Mutating a nanobody against a colicin-like immunity protein

The target is the self-protective colicin-like immunity protein from Geobacteraceae.

Target sequence: MELFEKLRAVALQQNLDNEFPSWLLAEVMTIADEPDLYEEKVHLIELLIDQIDNFDPYAGTGCFDTSVGAETIQSTIRRVLN

Starting nanobody, numbered sequentially along the chain: EVQLVESGGGLVQPGGSLRLSCAASRFISTKALQYWVRQAPGKGLEWVSEIIGSLGLIKYPDSVKGRFTISRDNAKNTLYLQMNSLRPEDTAVYYCAAHDFLLGYYDGGPGPDYRGQGTLVTVSS

All structures and binding effects here are model predictions, so experiments might show something different.

1. Problem: The starting binder is our first template, and its CDR2 residue Ile52 rests against target Ala26. Does phenylalanine in place of Ile52 damage binding? Solution: It does; predicted binding suffers badly, and the template stays. No reliable binding arrangement emerges, perhaps because the ring is too bulky to sit this close to the target helix.

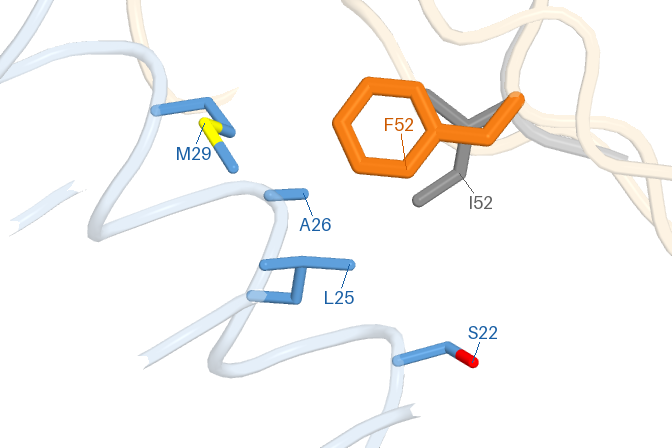
Phenylalanine (orange) in place of Ile52 (gray), with target Ser22, Leu25, Ala26 and Met29 (blue). These views use one predicted model apiece and draw its polar contacts as dashes; some don't hold up in repeat predictions, and the text doesn't count them.

2. Problem: Binder Leu33, in CDR1, lies against target Ser22 and Trp23. Does isoleucine in its place enhance binding? Solution: No, it sharply reduces predicted binding, so leucine stays. The binder's placement becomes uncertain. Since the two side chains are equal in size and both nonpolar, shape probably matters here.

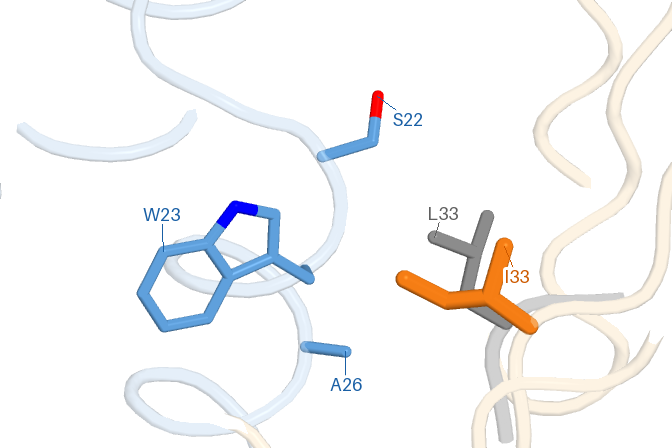
Isoleucine in place of Leu33, beside target Ser22, Trp23 and Ala26.

3. Problem: Binder Lys59, in CDR2, hydrogen-bonds to the side chain and backbone of target Asn15, while Tyr106, in CDR3, grazes target Glu27 and Gln74. Is binding worse or better with tyrosine in place of Lys59 and histidine in place of Tyr106? Solution: Far worse, as modelled, and neither is kept. No convincing complex forms. Losing lysine's hydrogen bonds could be responsible, but the two effects cannot be separated.

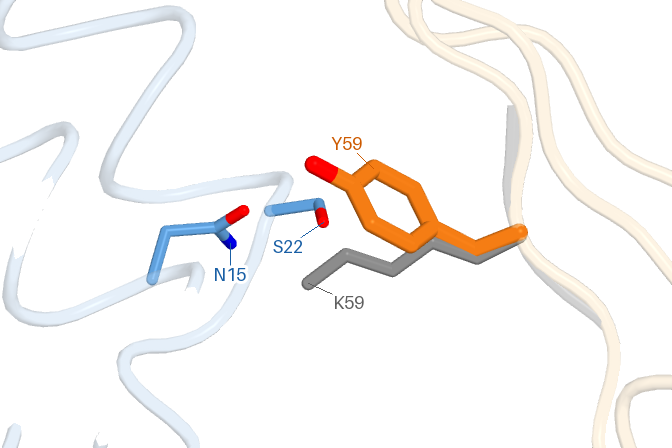
Tyrosine in place of Lys59, overlaid on the template's pose, with target Asn15 and Ser22.

4. Problem: If the template acquires serine in place of Leu33, its contact with target Ser22 and Trp23, which way would binding move? Solution: Steeply downward, the prediction says, so we keep leucine. The design finds no dependable fit. With both serine and isoleucine failing, this spot seems to need leucine's nonpolar bulk as well as its shape.

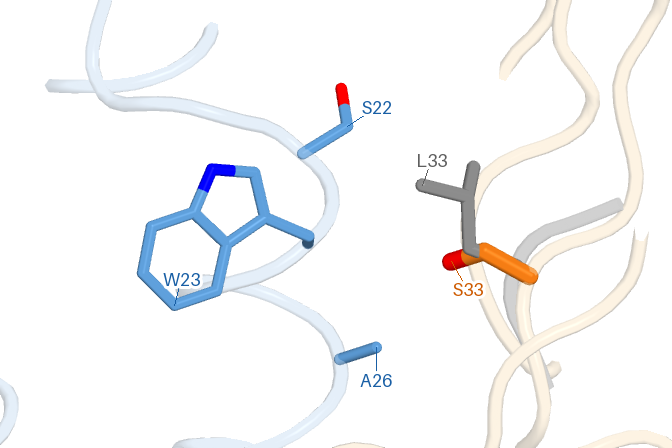
Serine in place of Leu33, overlaid on the template's pose, with target Ser22, Trp23 and Ala26.

5. Problem: Binder His99, in CDR3, leans on target Trp23 and hydrogen-bonds to target Glu27. What is the effect of glutamate in its place? Solution: Negative. The predicted loss is large, and histidine stays. The binder cannot be placed with confidence, plausibly because glutamate repels Glu27 and offers Trp23 no ring.

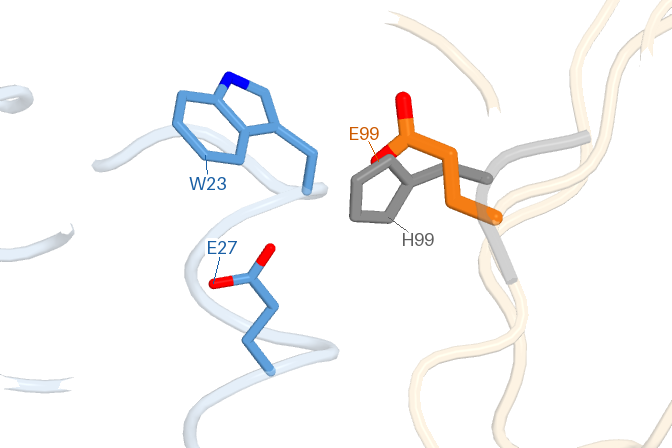
Glutamate in place of His99, with target Trp23 and Glu27.

6. Problem: Binder Tyr106 only brushes target Glu27 and Gln74. What would you expect from glutamate in its place? Solution: Expect stronger binding; this design becomes the template. Glu106 makes no lasting target contact, but the binder shifts. Its His99 now presses against target Glu27, and its Lys59 loses the bond to the backbone of target Asn15. The benefit may therefore be indirect.

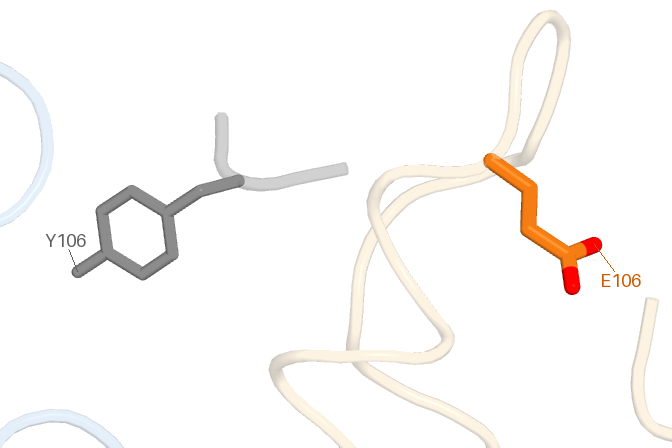
Glutamate in place of Tyr106, with the old binder overlaid on the new pose and no target residue near enough to draw.

7. Problem: Binder Leu55, in CDR2, touches target Leu25 and Met29, while Phe101, in CDR3, covers target Glu27, Thr30, Ile77 and Leu81. Does valine in place of Leu55, with leucine in place of Phe101, damage binding? Solution: It doesn't; computed binding improves, and both join the template. Val55 keeps Met29, and Leu101 keeps all its partners but Ile77. Binder Ile52 gains target Leu25, while binder Lys31 gains target Thr30 and loses its salt bridge to target Asp33. Smaller side chains may let the surfaces settle together, though neither mutation can be credited alone.

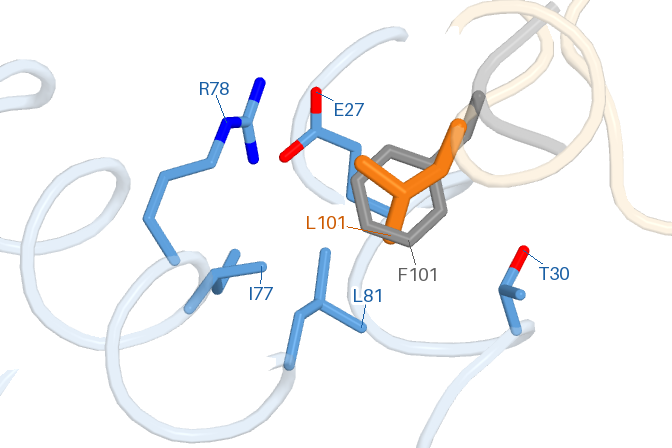
Leucine in place of Phe101, with target Glu27, Thr30, Ile77, Arg78 and Leu81.

8. Problem: Binder His99 now lies against target Trp23 and Glu27, hydrogen-bonding to the latter. Does tyrosine in its place enhance binding? Solution: No, predicted binding falls greatly, and the template stands. Tyrosine keeps those interactions, and only binder Lys31's contact with target Thr30 disappears. The contacts do not explain so large a drop.

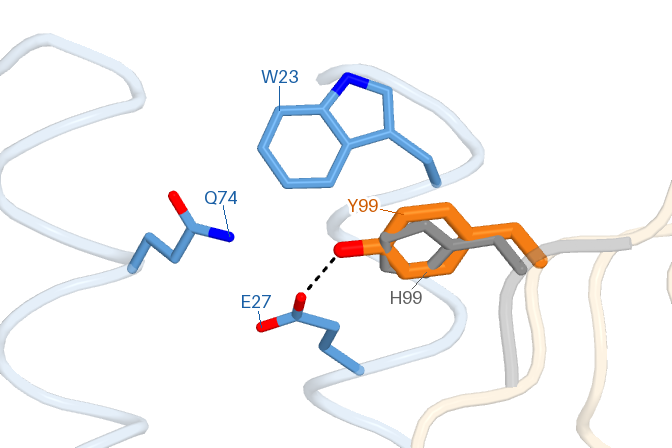
Tyrosine in place of His99, with target Trp23, Glu27 and Gln74.

9. Problem: Binder Leu33 meets target Ser22 and Trp23, and binder Leu101 meets target Glu27, Thr30 and Leu81. Is binding worse or better with isoleucine in place of Leu33 and glycine in place of Leu101? Solution: Much worse, by prediction, so both leucines remain. No trustworthy complex appears. Ile33 already fails alone, so we cannot tell what removing the side chain at 101 costs.

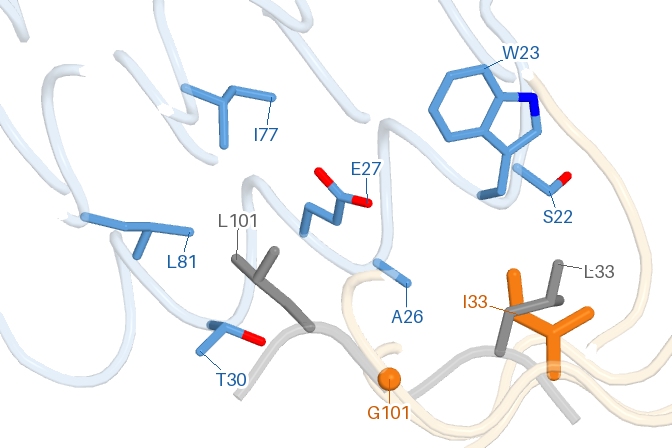
Isoleucine in place of Leu33 and glycine in place of Leu101, with target residues including Trp23, Glu27, Thr30 and Leu81.

10. Problem: Binder Leu101 contacts target Glu27, Thr30 and Leu81, and its CDR3 neighbor Leu102 also touches Thr30. With isoleucine in place of Leu101 and proline in place of Leu102, which way would binding move? Solution: Far downward in the model, and both are dropped. Ile101 meets target Ala26 and Thr30, Pro102 skims target Arg78 and Leu81, and binder Lys31 regains its salt bridge to Asp33. Branching near the backbone or proline's rigidity may distort the loop.

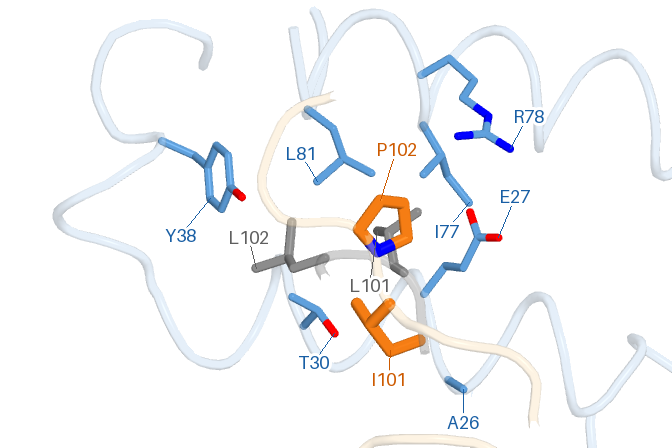
Isoleucine in place of Leu101 and proline in place of Leu102, with target residues including Ala26, Thr30, Arg78 and Leu81.

11. Problem: In the template's CDR1, Lys31 rests on target Thr30 and Asp33. What is the effect of serine in its place? Solution: Positive, as predicted binding goes, and the template takes it. Ser31 nestles against target Met29 and Thr30, and both it and binder Ser54 hydrogen-bond to Asp33. A short side chain probably lets both hydroxyls approach the carboxylate.

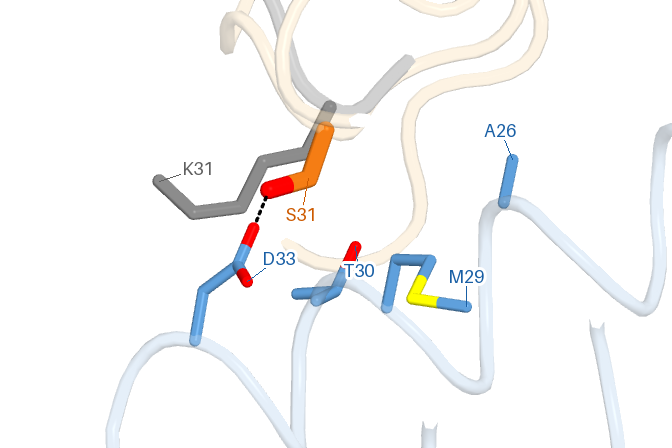
Serine in place of Lys31, with target Ala26, Met29, Thr30 and Asp33.

12. Problem: Binder Gly104, in CDR3, has no persistent target contact. What would you expect from alanine in its place? Solution: Expect roughly unchanged binding; the template stays. Ala104 also lacks a steady partner, which may explain the tolerance. Binder Ser31 trades its Thr30 packing and Asp33 bond for a hydrogen bond to target Thr30, while binder Leu101 exchanges target Thr30 for Arg78.

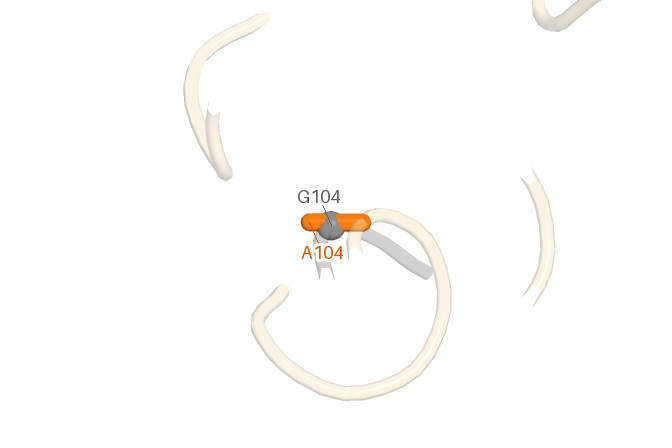
Alanine in place of Gly104, with no target residue near enough to draw.

13. Problem: Binder His99 engages target Trp23 and Glu27, and binder Leu102 touches target Thr30. Does tyrosine in place of His99, with proline in place of Leu102, damage binding? Solution: It does; modelled binding suffers, and neither is kept. Tyr99 preserves histidine's contacts, but Pro102 holds none. Binder Ser31 loses its bond to target Asp33, Leu101 moves from target Thr30 to Arg78, and Val55 gains target Leu12. Tyrosine's earlier failure makes it a suspect, though proline may contribute.

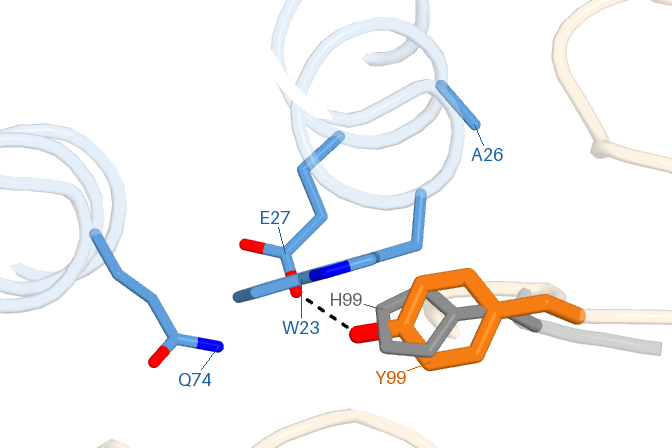
Tyrosine in place of His99, with target Trp23, Ala26, Glu27 and Gln74.

14. Problem: Binder Tyr105, in CDR3, sits against target Leu81. Does isoleucine in its place enhance binding? Solution: No, predicted binding is about the same, so tyrosine stays. Ile105 scarcely reaches Leu81, suggesting that this contact contributes little. Binder Ser31 again swaps its Thr30 packing and Asp33 bond for a hydrogen bond to target Thr30.

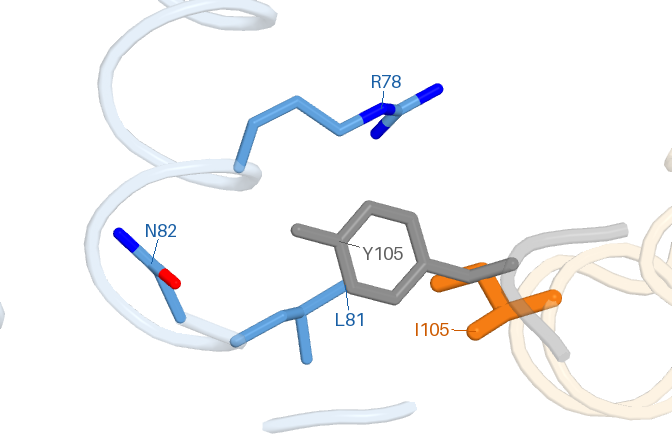
Isoleucine in place of Tyr105, with target Arg78, Leu81 and Asn82.

15. Problem: Binder Lys59 hydrogen-bonds to target Asn15, and binder Leu102 lies on target Thr30. Is binding worse or better with serine in place of Lys59 and threonine in place of Leu102? Solution: It is predicted to be far worse, and the template holds. The docking becomes unreliable. Serine may be too short to reach Asn15, and threonine offers less nonpolar surface; either could matter.

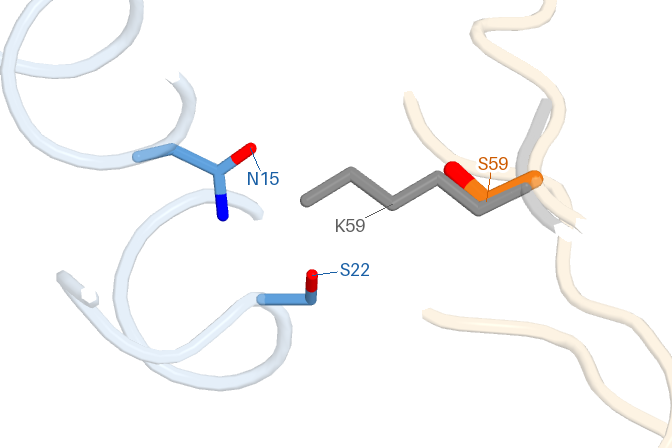
Serine in place of Lys59, overlaid on the template's pose, with target Asn15 and Ser22.

16. Problem: Binder Gly111, in CDR3, has no regular partner on the target. If the template acquires asparagine in its place, which way would binding move? Solution: Probably nowhere; the prediction stays about flat, and glycine remains. Asn111 finds no stable contact either, so it likely lies outside the interface.

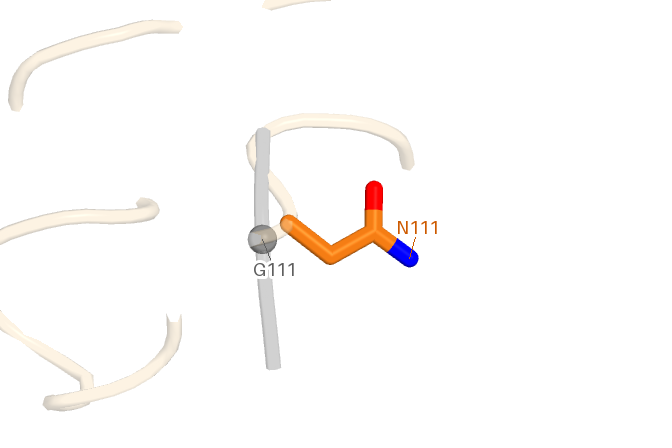
Asparagine in place of Gly111, with no target residue near enough to draw.

17. Problem: Binder Tyr105 adjoins target Leu81. What is the effect of methionine in its place? Solution: Neutral, by the model's estimate, so the template is unchanged. Met105 keeps the Leu81 contact, while binder Ser31 loses its packing against target Thr30. An aromatic ring seems unnecessary here.

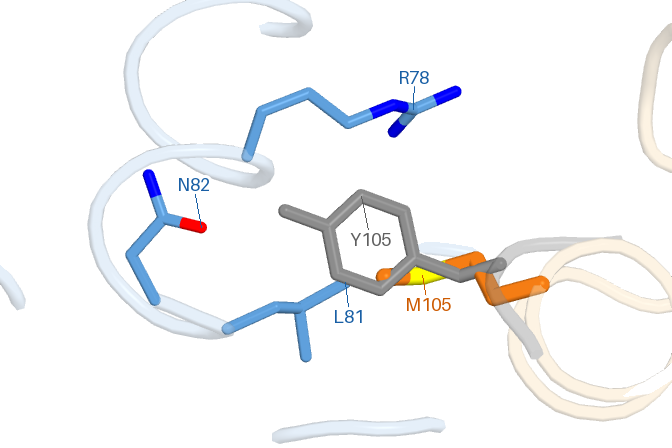
Methionine in place of Tyr105, with target Arg78, Leu81 and Asn82.

The best overall is design 11, which carries Ser31, Val55, Leu101 and Glu106. Its interface is modelled with confidence, and it is predicted to bind far better than the starting nanobody.

Final sequence: EVQLVESGGGLVQPGGSLRLSCAASRFISTSALQYWVRQAPGKGLEWVSEIIGSVGLIKYPDSVKGRFTISRDNAKNTLYLQMNSLRPEDTAVYYCAAHDLLLGYEDGGPGPDYRGQGTLVTVSS

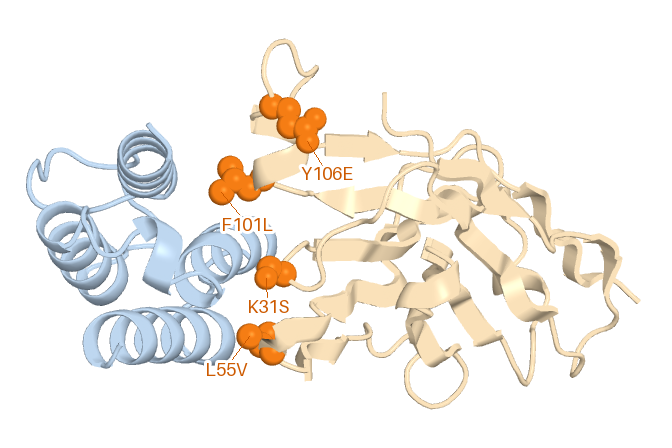
The final complex, with the target pale blue, the binder pale orange and the mutated side chains as orange spheres.

What, then, does this target want? The predictions favor a closely fitted center, with binder Leu33 against target Ser22 and Trp23, Ile52 against target Leu25 and Ala26, and His99 against target Trp23 and Glu27. Around it they favor aliphatic side chains: Val55 on target Met29, Leu101 across target Glu27, Thr30 and Leu81, and Leu102 on Thr30. Hydrogen bonds complete the interface, from binder Ser31 and Ser54 to target Asp33, Glu50 to target Ser22, and Lys59 to target Asn15. Glutamate is preferred to tyrosine at binder position 106 despite lacking a steady contact, while 104, 105 and 111 tolerate the mutations tried.

The predictions argue against phenylalanine at 52, isoleucine or serine at 33, and glutamate or tyrosine at 99. Replacing Lys59, Leu101 or Leu102 also looks risky, although that evidence comes only from paired mutations.